The starting design is a 65-residue, three-helix minibinder that rests its first and third helices against a bacterial SUF system NifU family Fe-S cluster assembly protein. All the structures and binding effects described here are computed predictions, not measurements.

Target sequence: MNPGGEVQFTDEIYREVILDHYRSPRHSGEMADPDVFEAGINPLCGDELMLFLKFKGVAIAEIAFKGKGCSISQASASMMTEAVQDLDVFRAEALAREFKDMMLEGRPAESLSAELEDAKSLEGVKRYPVRVKCAVLAWNTLLEALKKRGKI

Starting binder: GPIRALTEEELAKLYEDAGLFRAAVKAGDRELAEKTANRVRKILRATGDKKVLRNFDEWAERILQ

Predicted complex (target, then binder):
Amino acid sequence: MNPGGEVQFTDEIYREVILDHYRSPRHSGEMADPDVFEAGINPLCGDELMLFLKFKGVAIAEIAFKGKGCSISQASASMMTEAVQDLDVFRAEALAREFKDMMLEGRPAESLSAELEDAKSLEGVKRYPVRVKCAVLAWNTLLEALKKRGKI
Amino acid sequence: GPIRALTEEELAKLYEDAGLFRAAVKAGDRELAEKTANRVRKILRATGDKKVLRNFDEWAERILQ
Repeated sequence: MNPGGEVQFTDEIYREVILDHYRSPRHSGEMADPDVFEAGINPLCGDELMLFLKFKGVAIAEIAFKGKGCSISQASASMMTEAVQDLDVFRAEALAREFKDMMLEGRPAESLSAELEDAKSLEGVKRYPVRVKCAVLAWNTLLEALKKRGKI
Repeated sequence: GPIRALTEEELAKLYEDAGLFRAAVKAGDRELAEKTANRVRKILRATGDKKVLRNFDEWAERILQ
């Protein structure tokens, strides 16, 4: 069997960490009674993400995702959900902004917060500008979900 | 030290004021932004949760930029 196409197995863009998250996604699944549900879509590549959140006070008590799309968007969602589980909403938004700064604004991966250690591996995706939108989809979806939580 | 949970009333007020903070910044109303942020800080200080308070301050600082 062809191992999932060229994008999934290119050398540096698909580091071991990215492949691990794609093949063994954290927090993958649906949530029956979420406090917030948010759908994200990348129309350029057809990637889709469903994000489910439950809160306890200001903390993200439970987070889950289910998606269709390329290995980068699914690995990124796995990394995002693992990074923000149990964090307060303010920290979670800050981490999403840090990640987007790395992908979109030139912030070096080595400057990212420790919670984003696995997500640093996605810096190499910048070599493929079309795939940057795949990497940020989950983080944009989180930001929209957090806005719905705060009615802001 | 022990950290107490937010009451339902405190939680609702916190989210209301955080939303007003973001809206005030978007509107360029720095005075309203400062007032709403200070109301959130007062709520968070009452819980004793210094970590959430620091995280709120960092969140607010970034939004002001």

On binder helix 1, L11 and L14 cover the target loop at G57 and V58, Y15 lies against target V58, V89, R149 and G150, and R22 forms a salt bridge with target E93. On helix 3, V52, F56 and W59 gather around target F90, with W59 also hydrogen-bonding to E93. Binder N55 hydrogen-bonds to target D88, while binder E58 and R62 pair with target R91 and D101, respectively. Each variant is made from the incumbent, meaning the best design so far, and compared with it.

L11F+F56L is predicted to impair binding severely. The mutations put a bulkier side chain against target G57 and take an aromatic ring away from target F90. Crowding at one site or looser packing at the other could be responsible, but the variant has no reliable pose to check.

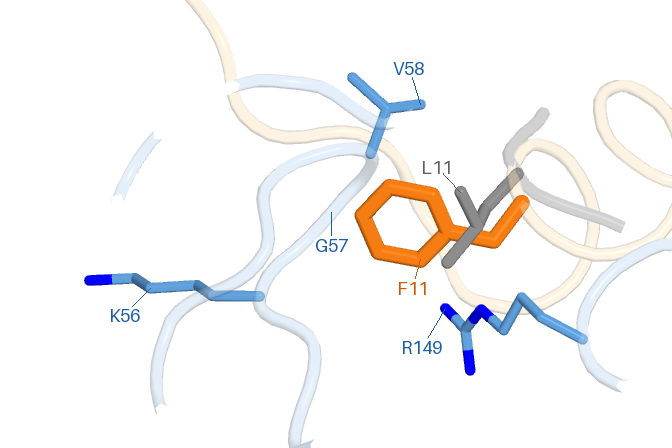
L11F is shown near target G57 and V58, with the old side chain gray, the new one orange and target residues blue. Each close-up shows one of several predicted models, with close polar atoms joined by dashes; the text follows the consensus of the predictions, so the two can differ.

For L14V+W59K, the prediction is greatly impaired binding. Valine has less reach toward target V58, and lysine lacks the indole that both covers target F90 and hydrogen-bonds to E93. Either loss could matter, and the complex is too uncertain to show new contacts.

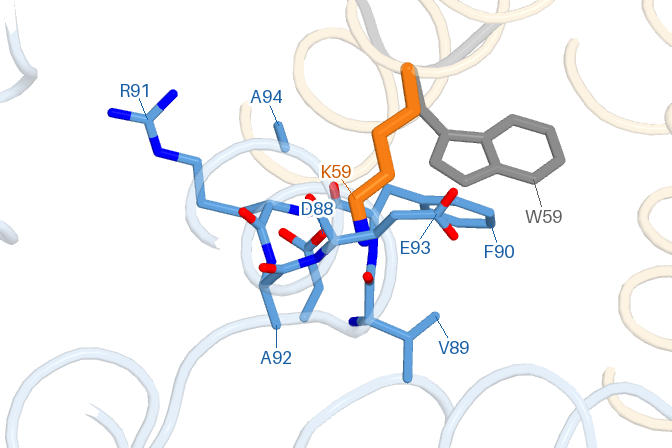
W59K is laid onto the incumbent's pose beside target F90 and E93.

L14F+G19T is also predicted to impair binding sharply. A large ring replaces the leucine at target V58, and threonine replaces a helix 1 glycine that has no consistent target contact. With no dependable pose, poor fit of the ring is only a guess.

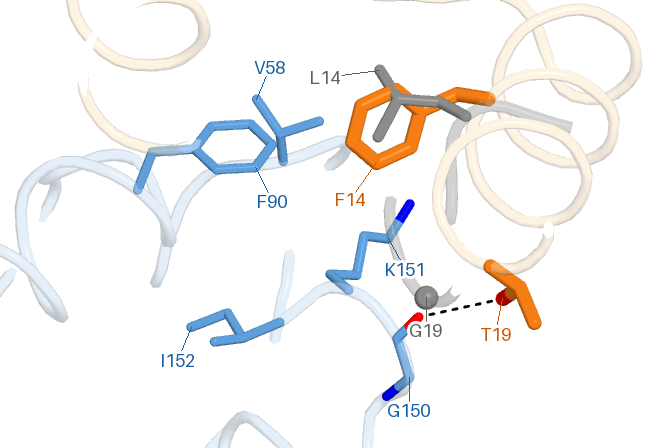
L14F+G19T appears with target V58, F90 and G150.

G19I leaves predicted binding essentially unchanged. Isoleucine reaches target G150, so there seems to be room for a side chain here, but the added contact brings no clear benefit and the mutation is not kept.

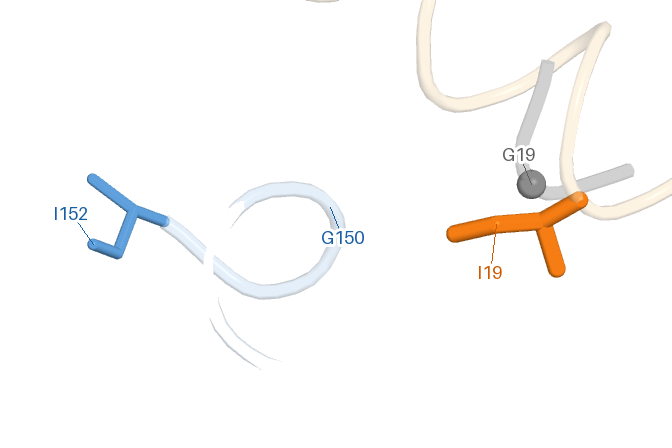
G19I is shown beside target G150 and I152.

L6V likewise makes little difference to predicted binding. This binder loop residue grazes target V58 as leucine and G57 as valine, which suggests a peripheral role. The starting design remains the incumbent.

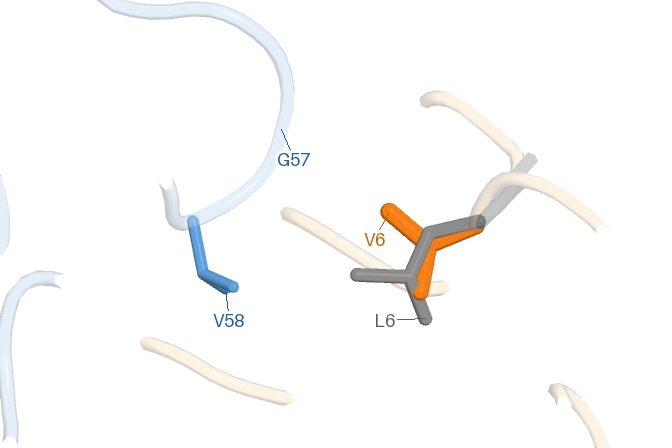
L6V is shown near target G57 and V58.

L6E+R22Y is predicted to impair binding heavily. Tyrosine cannot replace the salt bridge from binder R22 to target E93, and glutamate introduces a charge near the hydrophobic target V58. Both are plausible costs, though no trustworthy pose emerges to tell them apart.

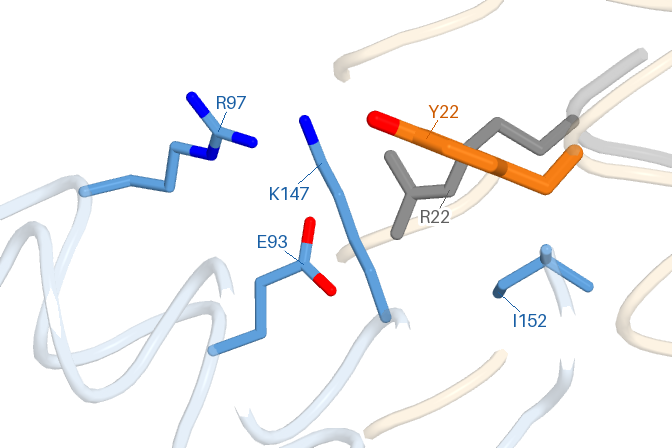
R22Y is overlaid on the incumbent's pose with target E93, R97 and K147.

With L14Q, binding is predicted to be much impaired. Leucine sits snugly against target V58, whereas glutamine only brushes V58 and F90, and binder Y15 loses its own contact with V58. This single mutation suggests that the site needs a nonpolar side chain, which may also help seat its neighbour.

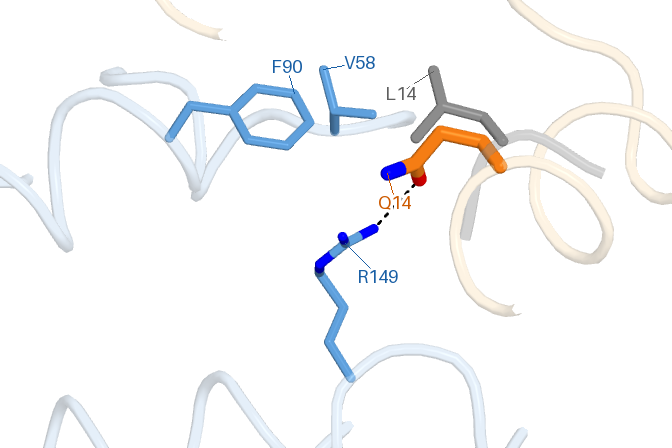
L14Q appears with target V58, F90 and R149.

N55E is predicted to impair binding drastically. The asparagine hydrogen-bonds to target D88 and lies against D88 and R91. Glutamate removes the hydrogen-bond donor and brings a negative charge toward D88, so repulsion is a reasonable inference, although the variant cannot be placed reliably.

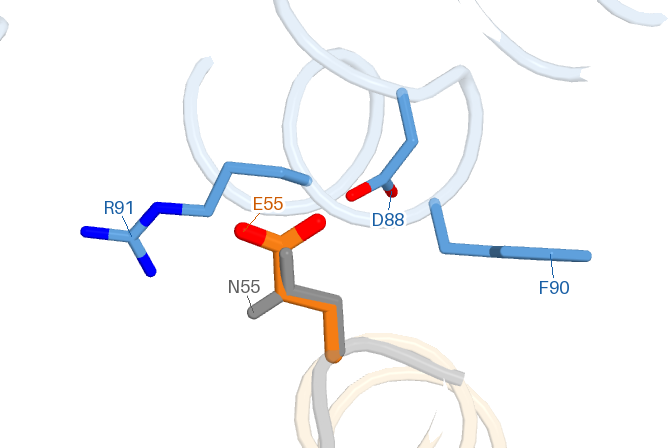
N55E is superimposed on the incumbent's pose near target D88, F90 and R91.

At the same position, N55G is predicted to impair binding greatly. Glycine loses the hydrogen bond and only skims target D88, F90 and R91, while F90 trades its contact with binder V52 for one with A18. Avoiding a negative charge is apparently not enough here, and glycine may also loosen helix 3.

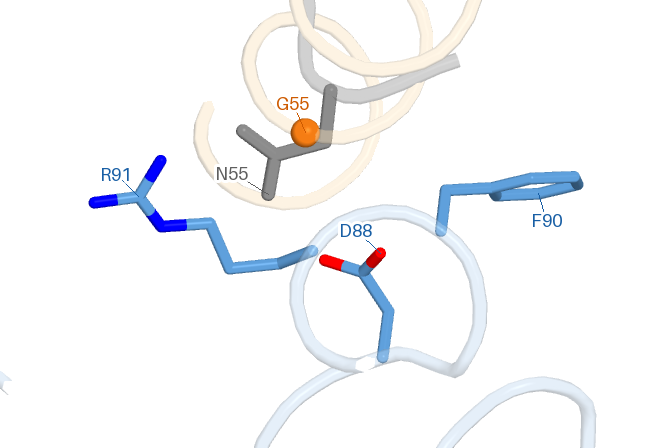
N55G is shown with target D88, F90 and R91.

E31A is predicted to improve binding and becomes the incumbent. This helix 2 position has no lasting target contact before or after. Elsewhere, binder Y15 and W59 now meet target I152, and binder R22 hydrogen-bonds to that residue's backbone. The effect is presumably indirect, perhaps through alanine's preference for helices, but the contacts do not show how it arises.

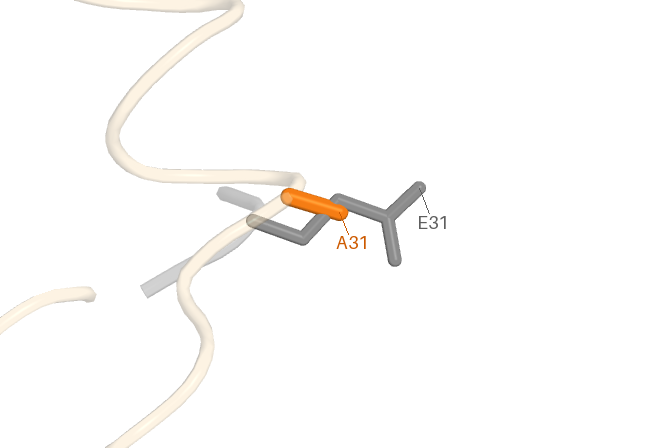
E31A is shown with no target residue close enough to draw.

Added to that design, A18V+R62E is predicted to impair binding. On helix 1, valine turns alanine's marginal touch on target F90 into firmer packing. Glutamate, however, gives up arginine's salt bridge with target D101 and its contact with R97, and the I152 contacts also disappear. The charge reversal may outweigh the added packing, though neither mutation is tested alone.

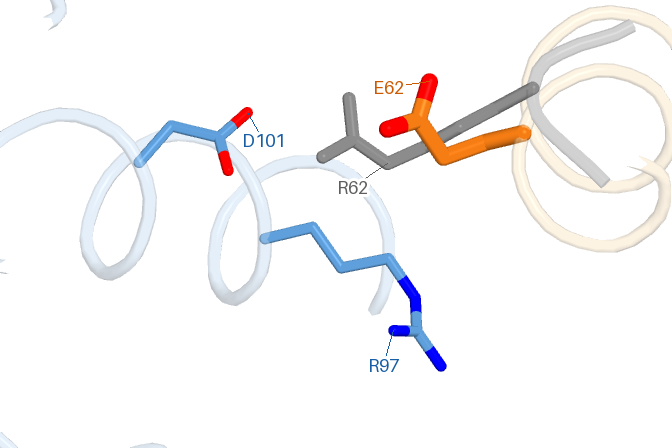
R62E appears with target R97 and D101.

F56M+I63L is predicted to improve binding, so both mutations join E31A in the incumbent. Methionine keeps the contact with target F90, and leucine brings position 63, previously out of contact on helix 3, just within reach of target E93 and R97. Binder L44 now meets F90 and binder R22 meets target K147, while the I152 contacts are lost and so look dispensable. A flexible methionine might let the helices settle around F90, but the credit belongs to the pair.

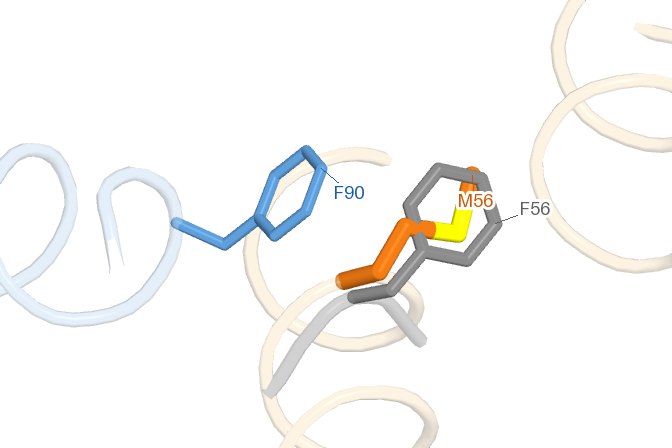
F56M is shown against target F90.

Impaired binding is the prediction for G19E+K35L. Glutamate makes glancing contact with target K147, G150 and K151 where glycine has none, and position 35 on helix 2 stays off the interface. The nearby lysines might be expected to welcome an acid, so the contacts do not explain this result.

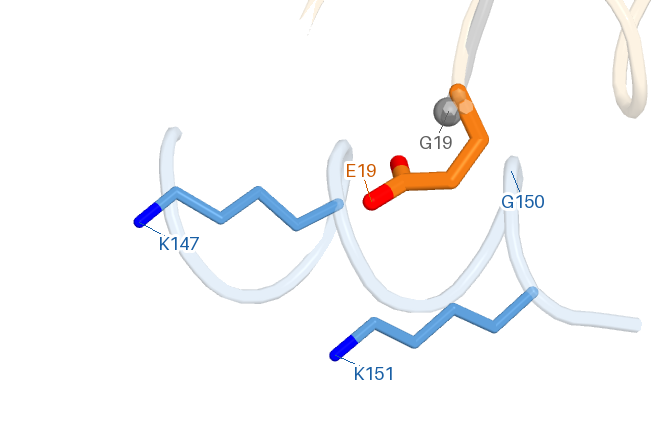
G19E appears near target K147, G150 and K151.

E9D+N55H is predicted to impair binding severely. Position 9 on helix 1 remains away from the target, histidine preserves the hydrogen bond to target D88 and the packing against D88 and R91, and binder R22 gains contact with target I152. Nothing there accounts for the loss. Histidine's bulk and aspartate's lower helix propensity are both possible causes.

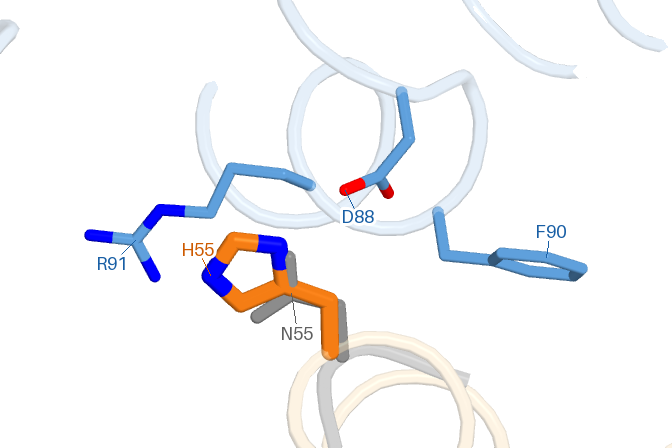
N55H is shown with target D88, F90 and R91.

For Y15P+R22N, binding is predicted to be strongly impaired. Proline retains target R149 but loses V58 and G150, and asparagine gives up the links to target E93 and K147. The binder shifts, and its L14 comes off V58. Proline may also distort helix 1, since it lacks a backbone hydrogen-bond donor.

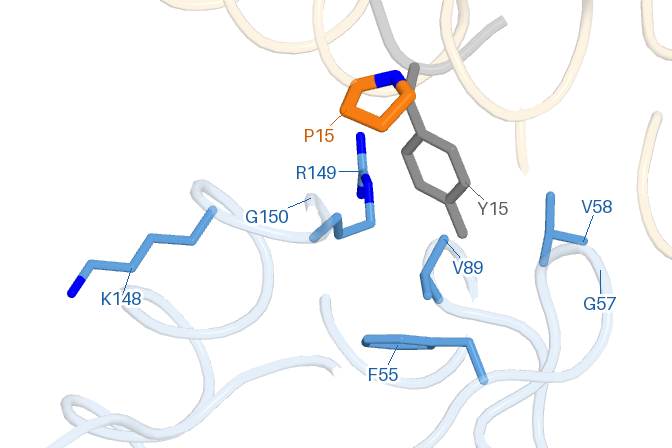
Y15P appears with target V58, V89, R149 and G150.

Y15I+R22K is predicted to impair binding by a wide margin too. Isoleucine holds target R149 and G150 but not V58, while lysine keeps the salt bridge to target E93 but loses K147. Preserving hydrophobicity and charge seems insufficient, so side-chain shape probably matters at one or both positions.

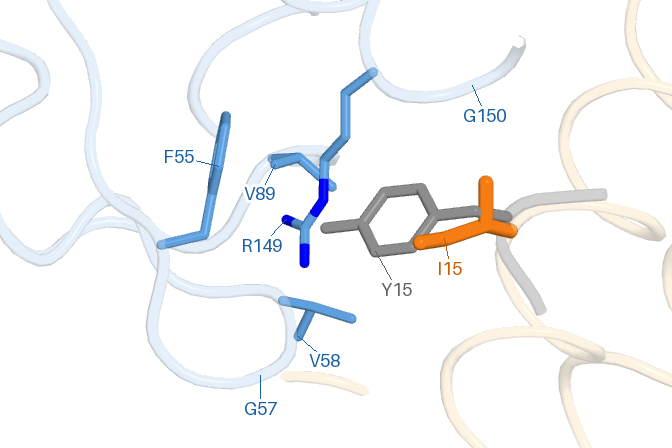
Y15I is shown with target V58, V89, R149 and G150.

The best design overall is E31A+F56M+I63L, which is predicted to bind far better than the start and has a confidently modelled interface.

Final binder: GPIRALTEEELAKLYEDAGLFRAAVKAGDRALAEKTANRVRKILRATGDKKVLRNMDEWAERLLQ

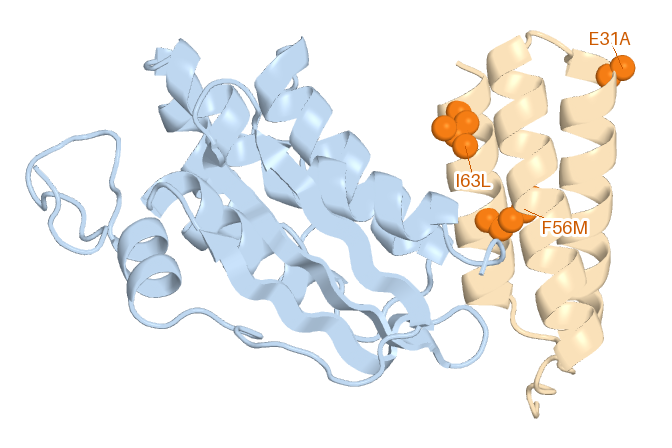
The final complex shows the target in pale blue and the binder in pale orange, with the side chains changed by E31A+F56M+I63L as orange spheres.

The predictions favor a binder that covers target G57, V58 and F90 with well-fitted hydrophobic side chains. On the binder, that means leucines at 11 and 14 and tyrosine at 15 along the target loop, with L44, V52, M56 and W59 around F90. Methionine at 56 is favored together with leucine at 63, and alanine at 31 helps from outside the interface. Around this patch, the preferred polar partners are asparagine at 55 for target D88, arginine at 22 and the W59 indole for target E93, and arginine at 62 for target D101.

The clearest things to avoid are a polar residue such as glutamine at binder position 14, and glutamate or glycine at 55. Replacing binder L11, Y15, R22, W59 or R62 also looks risky, though that evidence comes from paired mutations. Positions 6 and 19 tolerate valine and isoleucine, respectively, with no predicted gain.